Fitting a helical minibinder to the loops of a RidA protein

A proline sits in a surface loop of the target, a RidA family protein from Paenibacillus, offering its rigid ring for a binder to lean on. Small residues and valines lead up to it, with acidic side chains nearby.

Target sequence: MTNKTSLPFSLSSRLGSAVYVSGQVGLDPVSGAVVGPTLEEQTVQTMRNIQSILKGEGLDFSDVKKVSVYLIKREFFDEFNEIYVRYFEEPYPARTTIYCDLNYDLLVEIDVVAESNEHAQRCSASG

The starting design, an 83-residue minibinder: SLDELDELYDSFFARQMEYVADDLERAVEMFVAGEDIEYVRAFAERTLARLKPLIPLRPKELAERRERRARSGGRGGRAAAAR

Co-folded model of the target and the binder:
């Protein structure tokens, strides 16, 4: 069965107006390599990967309503927030942060849920 | 510190190389087992793509380590025969 070569998940999925983005990590999208060993390198790349998926849906970070953050250790919380805040403006999306193991040398994983609707898109132009 | 950052990057490089080596071995095992040849090829190509970005880091790190060692004591390399 040749379908075994396909990964069993999508980069994003829709339910009504909601767009669910699969967990992204600090991998270079061309090479698939972990971009570096620091939290900053990996978080920046993770956000770029999310942004690329959102743009493919006609959305951006301002459309995000929920963020799930997975960090390998508690000590990263403050540094992560300093990087994370660069990508959002008040009011911030709802967020959950957990600490858990990740594959390879990955330090951070992030998934988001964004709203894709006529009202939200038009409201972003007004303010 | 710079020494801690250097150690972080050195251990990172070593681990990435170990992961690439393990995955290349797995690709050979998949081929020997008769798995779908297009899947094996794609897996090997993705693994190779992960290797190429690592190559430039090694020469830079080695050059920096040689410079620091030369500054701290001049105990470079083994003695070569005089010419």
């Amino acid at each position: 069965m040749t379908n075994k070569t396909s990964l069993p998940f999508s980069l994003s999925s829709r339910l009504g107006s909601a767009v669910y983005v699969s967990g992204q990590v600090g991998l270079d999208p061309v090479s698939g390599a972990v971009v570096g060993p620091t939290l900053e390198e990996q978080t920046v790349q993770t956000m770029r990967n999310i942004q690329s998926i959102l743009k493919g849906e006609g959305l951006d970070f301002s459309d995000v309503k929920k963020v799930s953050v997975y960090l390998i250790k508690r000590e990263f919380f403050d540094e992560f927030n300093e990087i994370y805040v660069r990508y959002f403006e008040e009011p911030y999306p709802a967020r959950t942060t957990i600490y858990c193991d990740l594959n390879y040398d990955l330090l951070v994983e992030i998934d988001v849920v964004a709203e894709s609707n006529e009202h939200a898109q038009r409201c972003s132009a007004s303010g | 510190s710079l020494d801690e950052l250097d150690e972080l990057y050195d251990s990172f490089f070593a681990r990435q190389m170990e992961y690439v080596a393990d995955d290349l071995e797995r690709a050979v095992e998949m081929f020997v087992a008769g798995e779908d040849i297009e899947y094996v090829r794609a897996f090997a190509e993705r693994t190779l793509a992960r290797l190429k970005p690592l190559i430039p880091l090694r020469p830079k790190e080695l050059a920096e380590r040689r410079e620091r060692r030369a500054r701290s004591g001049g105990r470079g390399g083994r003695a070569a025969a005089a010419r």

In the binder's first helix, Leu8, Tyr9 and Phe12 gather around that proline, the target's Pro37, while Arg15, Gln16 and Tyr19 reach the target's Asp105. The second helix rests against target residues Ser31 and Ala33.

Every structure and binding outcome here is computed, and none is measured. Each step alters the reference, meaning the best design so far, and its substitutions carry forward only if the variant ranks higher. Substitutions always refer to the binder.

Step 1. Q: Phe12 in helix 1 covers the target's Val34, Gly36, Pro37 and Asp105. The binder's loop residue Asp36 has no lasting contact, and Arg50 in helix 2 rests on target Ala33. Should we expect F12L+D36H+R50K to improve the binder? A: No, expect a decline. The variant cannot be placed on the target with confidence. Losing the aromatic ring is a plausible cause, but the substitutions cannot be judged separately.

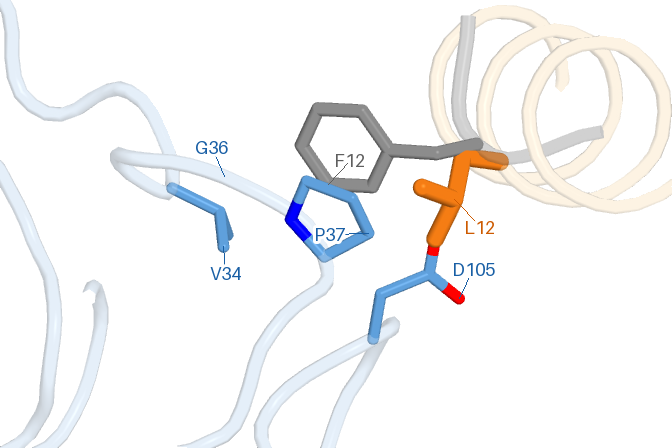
F12L laid onto the reference pose beside target Val34, Gly36, Pro37 and Asp105, with the old side chain gray, the new one orange and target residues blue. These views use one predicted model apiece and draw its polar contacts as dashes; a bond that most other predictions lack is treated as absent in the text.

Step 2. Q: Leu2, at the start of helix 1, makes no consistent contact with the target. What is the net effect of L2D? A: Essentially none is predicted. The pose shifts, but the aspartate finds no partner either, and the reference keeps its leucine.

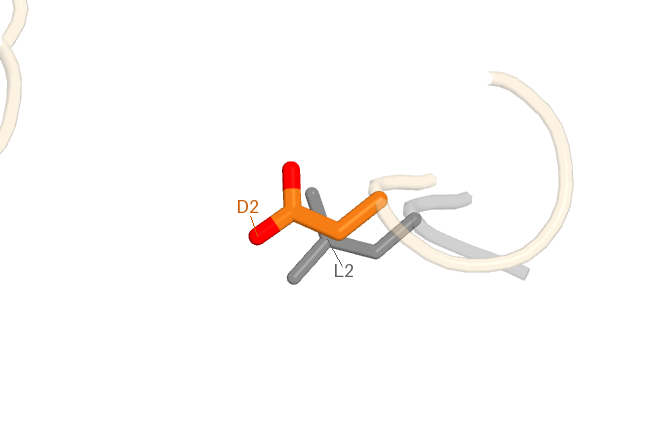
L2D, with no target residue close enough to draw.

Step 3. Q: Arg15 in helix 1 forms a salt bridge with target Asp105. In helix 2, Arg46 grazes target Ser31 and Arg50 meets target Ala33. Does R15N+R46G+R50T improve affinity? A: No, predicted affinity drops, and no reliable pose emerges. Removing positive charge near an acidic site may contribute, as may putting a flexible glycine in a helix.

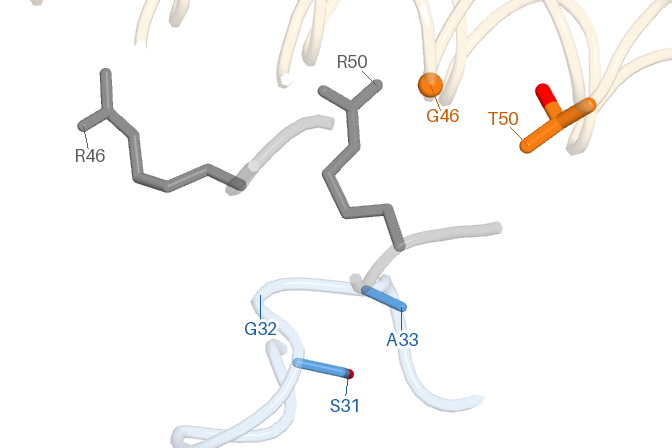
R50T and R46G laid onto the reference pose near target Ser31, Gly32 and Ala33.

Step 4. Q: In helix 1, Tyr9 lies against the target's Pro37, Thr38 and Glu41, hydrogen bonding to the last, and Gln16 hydrogen bonds to target Asp105. Ala49 in helix 2 touches target Ser31. Does Y9D+Q16D+A49L make the binder weaker or stronger? A: Weaker, in the prediction, with its placement now uncertain. Both new aspartates replace hydrogen bond donors facing target acids, so repulsion is a reasonable guess.

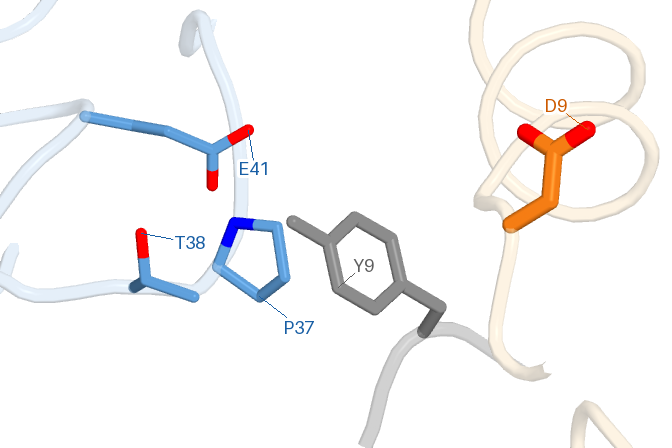
Y9D laid onto the reference pose beside target Pro37, Thr38 and Glu41.

Step 5. Q: Tyr39 in helix 2 has no regular partner on the target. Does Y39F help or hurt? A: Neither, as modelled. Phenylalanine is equally unengaged, suggesting that the hydroxyl does little for binding. Tyr39 stays.

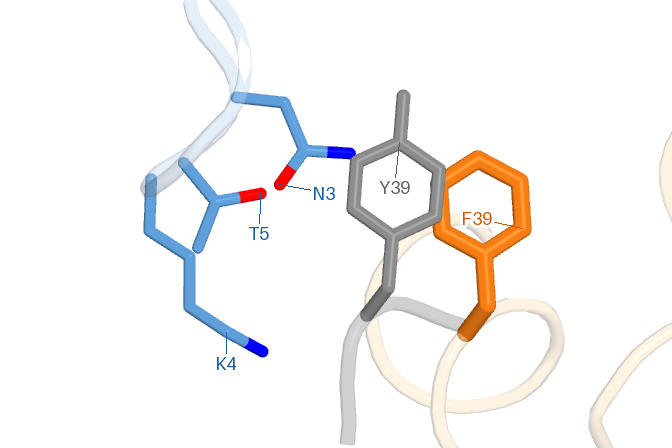
Y39F with target Asn3, Lys4 and Thr5.

Step 6. Q: Tyr9 sets its ring against target Pro37 and Thr38 and hydrogen bonds to Glu41. How should Y9H rank? A: Below the reference in predicted binding, and without a trustworthy pose. This lone substitution implicates position 9 directly. Histidine is smaller and more polar, and probably cannot both cover the proline and reach the glutamate.

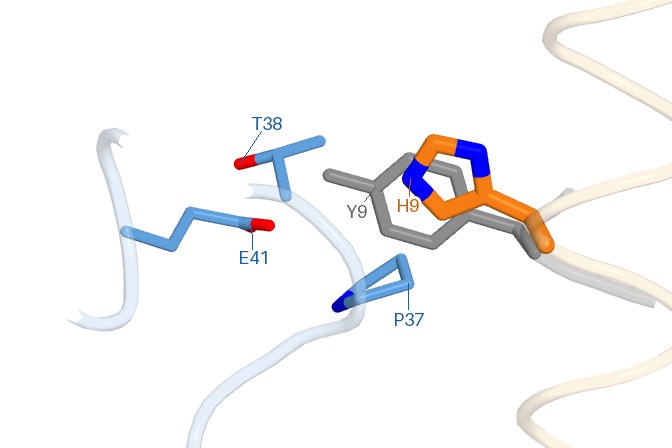
Y9H with target Pro37, Thr38 and Glu41.

Step 7. Q: Pro53 in helix 2 touches the target's Ser31. If we introduce P53Y, should the binder improve? A: Yes, a large improvement is expected, and this variant becomes the reference. Tyr53 keeps Ser31 and extends across target Asp28, Ala33 and Val35. Its broad ring likely covers loop surface that proline cannot reach, and removing a proline may also steady the helix.

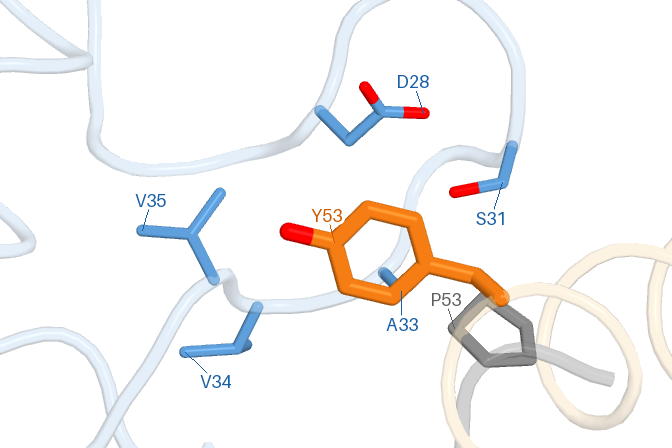
P53Y with target Asp28, Ser31, Ala33, Val34 and Val35.

Step 8. Q: In helix 1, Leu5 brushes target Thr38 and Gln16 hydrogen bonds to target Asp105, while Arg50 in helix 2 now lies over target Gly32 and Ala33. What is the net effect of L5N+Q16H+R50Q? A: A large predicted loss. Asn5 has no stable contact, and Gln50 retains only Ala33. His16 still bonds to Asp105 and touches target Val34, but the binder's Tyr19 loses its Asp105 bond. These losses apparently outweigh a new hydrogen bond from Tyr53 to the target's Val35 backbone, though no single substitution can be blamed.

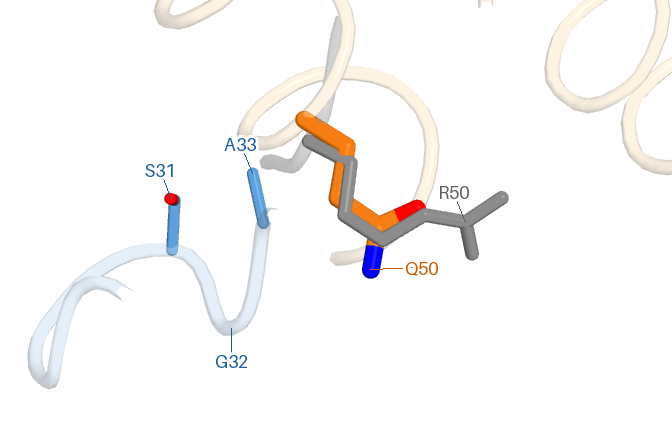
R50Q with target Ser31, Gly32 and Ala33.

Step 9. Q: Tyr9 holds the target's Pro37, Thr38 and Glu41, Arg46 skims its Ser31, and Arg50 covers its Gly32 and Ala33. Would Y9L+R46G+R50N improve affinity? A: No, computed affinity falls sharply, and no convincing pose remains. Leucine cannot supply tyrosine's hydrogen bond, a reading consistent with step 6, but the lost arginines may matter too.

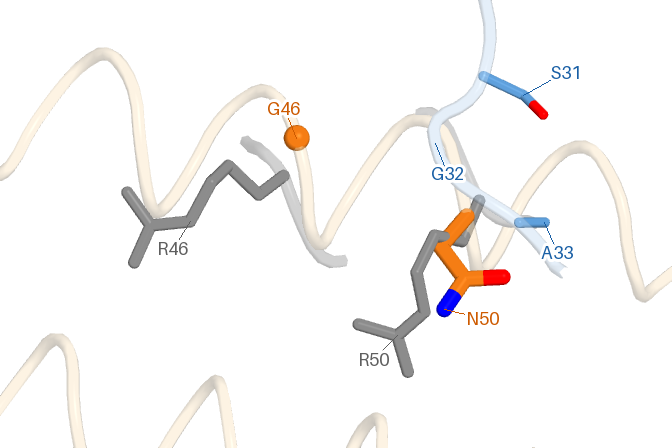
R50N and R46G with target Ser31, Gly32 and Ala33.

Step 10. Q: Gln16 hydrogen bonds from helix 1 to the target's Asp105. Does Q16A weaken or strengthen binding? A: It is predicted to weaken it greatly. Alanine falls short of the target, and the binder's Tyr19 also loses its bond to Asp105. The glutamine amide seems both to grip the aspartate and to help position its neighbor.

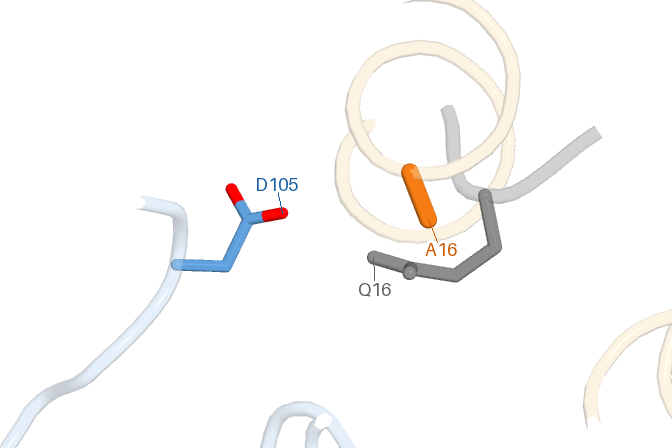
Q16A with target Asp105.

Step 11. Q: Phe12 in helix 1 now rests on target Val34, Gly36 and Pro37. Does F12Y help or hurt? A: Neither, by prediction, so Phe12 stays. Tyrosine preserves the packing and adds a hydrogen bond to the Val34 backbone. That bond may only repay the cost of taking the hydroxyl out of water.

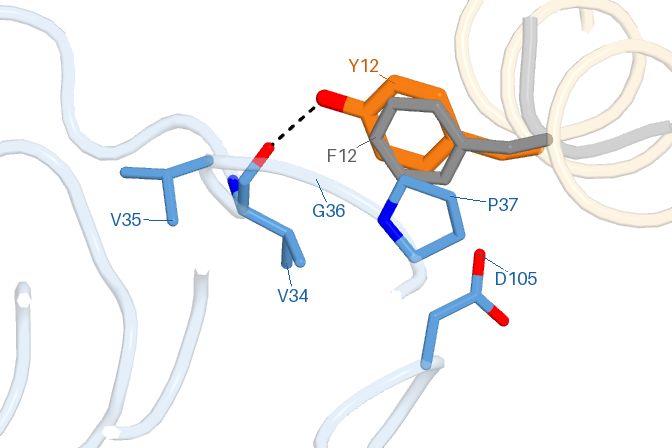
F12Y with target Val34 through Pro37 and Asp105.

Step 12. Q: Leu24 in helix 1 and Ile37 in helix 2 have no persistent target contact, while Leu57 in helix 2 just reaches target Val35. Where should L24F+I37E+L57R rank? A: Above the reference in predicted binding, so all three substitutions carry forward. Arg57 hydrogen bonds to the Val35 backbone and forms a salt bridge with target Glu41, jobs well suited to a long, positive side chain. The binder's Phe24 and Glu37 remain unengaged, making Arg57 the likeliest contributor, although it is not tested alone.

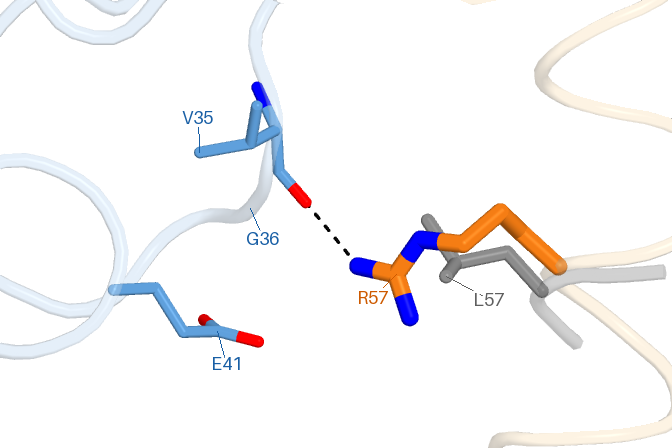
L57R with target Val35, Gly36 and Glu41.

Step 13. Q: Arg15 pairs with target Asp105, while the binder's Glu38 and Ala42 in helix 2 make no sustained contact. Should we expect an improvement from R15W+E38D+A42V? A: No, expect a decline. None of the new residues engages the target, and Arg57 loses its bonds to target Val35 and Glu41. Neutral tryptophan cannot keep the salt bridge, which may explain part of the drop, but why Arg57 lets go is unclear.

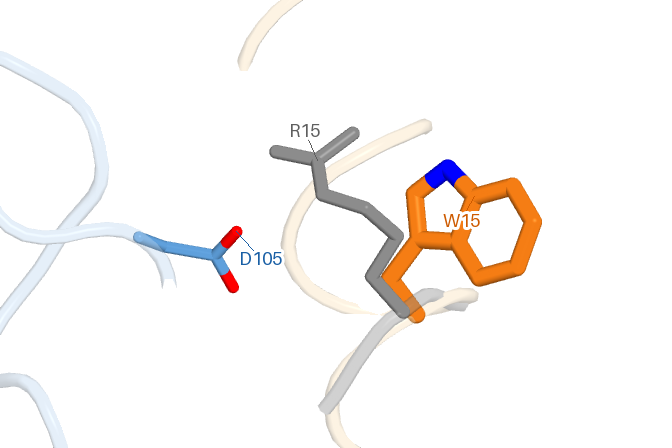
R15W with target Asp105.

Step 14. Q: Phe12 covers target Val34, Gly36 and Pro37, Gln16 bonds to target Asp105, and Ala42 has no partner. What is the net effect of F12M+Q16I+A42T? A: A large loss in modelled binding, with no dependable pose. Isoleucine's side chain cannot hydrogen bond, echoing step 10, and exchanging a flat ring for flexible methionine may add to the cost.

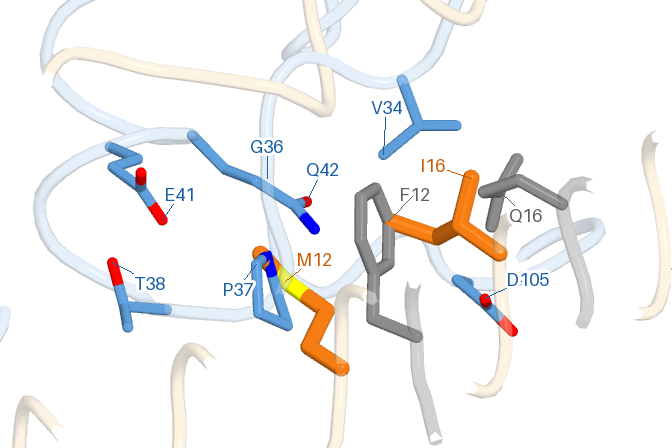
F12M and Q16I laid onto the reference pose, with target residues including Val34, Pro37 and Asp105.

Step 15. Q: Leu8 in helix 1 leans on target Pro37, the binder's loop residue Glu35 is unengaged, and Ala49 in helix 2 meets target Ser31. Does L8Q+E35Y+A49E improve affinity? A: No, predicted affinity drops. Gln8 still touches Pro37 and adds a hydrogen bond to its backbone, Glu49 keeps Ser31, and Tyr35 finds no partner. The contacts alone do not explain the decline.

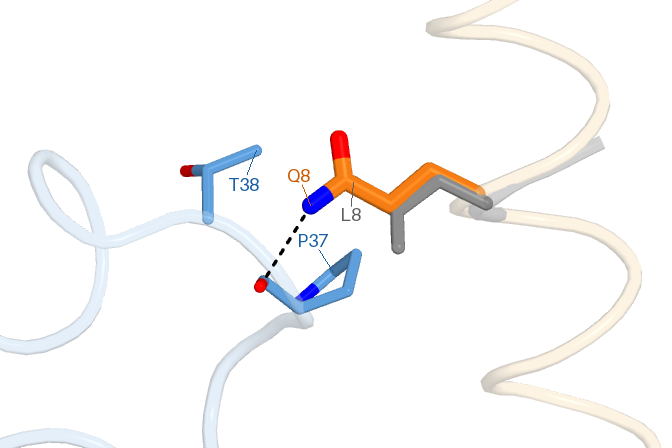
L8Q with target Pro37 and Thr38.

Step 16. Q: Phe12 lies on target Val34, Gly36 and Pro37. In helix 2, Ala49 touches target Ser31 and Pro56 has no lasting contact. Is F12W+A49E+P56E a weaker or stronger binder? A: Weaker, as computed. Yet Trp12 adds target Val35 and Asp105 to its contacts, Glu49 keeps Ser31, and Tyr53 gains a bond to the Val35 backbone, while Glu56 stays free. Contacts again offer no explanation. Extra negative charge near an acidic site might, since step 15 also includes A49E.

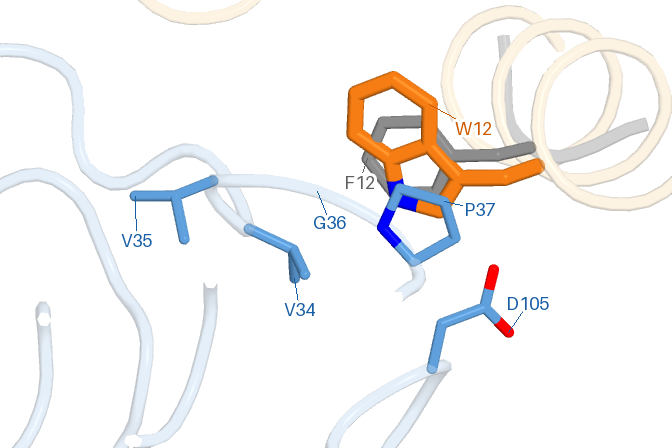
F12W with target Val34 through Pro37 and Asp105.

Step 17. Q: In helix 1, Gln16 bonds to target Asp105, which Tyr19 now only grazes, and Arg50 in helix 2 covers target Gly32 and Ala33. Does Q16D+Y19R+R50K help or hurt? A: It hurts predicted binding badly, leaving no credible pose. Asp16 would face another aspartate, making it the leading suspect, though the other substitutions may contribute.

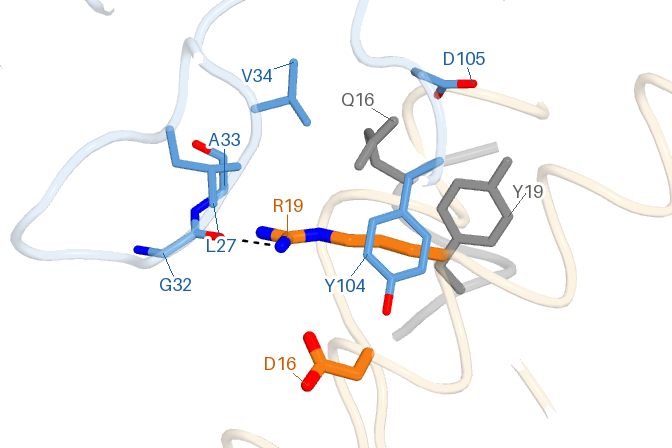
Y19R and Q16D with target residues including Val34, Tyr104 and Asp105.

The best design overall is the reference from step 12, carrying L24F+I37E+P53Y+L57R. It is predicted to bind far better than the start, with a confidently modelled interface.

Final sequence: SLDELDELYDSFFARQMEYVADDFERAVEMFVAGEDEEYVRAFAERTLARLKYLIPRRPKELAERRERRARSGGRGGRAAAAR

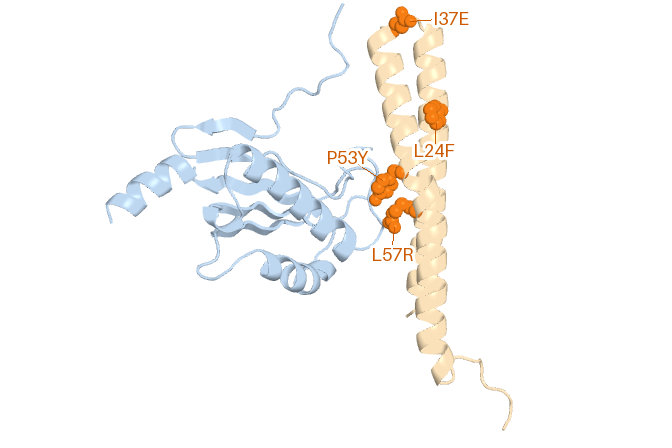
The final complex, with the target pale blue, the binder pale orange and the side chains that differ from the start as orange spheres.

For this target, the predictions favor aromatic rings laid over the loop, with hydrogen bond donors and positive charges facing the acids. On binder helix 1, the clearest cases are tyrosine at 9, against target Pro37 and Glu41, and glutamine at 16, bonded to target Asp105. Position 12 accepts phenylalanine or tyrosine. Leucine at 8 on the proline and arginine at 15 beside the aspartate also look worth keeping, though that evidence comes from combined substitutions.

On helix 2, the predictions strongly favor tyrosine over proline at 53, across target Asp28, Ser31, Ala33 and Val35. More tentatively, they favor arginine at 57 to reach target Glu41 and the Val35 backbone, arginine at 50 over target Gly32 and Ala33, and a small alanine at 49 beside target Ser31. They argue against shortening Tyr9 or Gln16, stripping away interface arginines, or pointing new acids at this already acidic site. An extra hydrogen bond or a bigger ring is not, by itself, enough to improve predicted binding.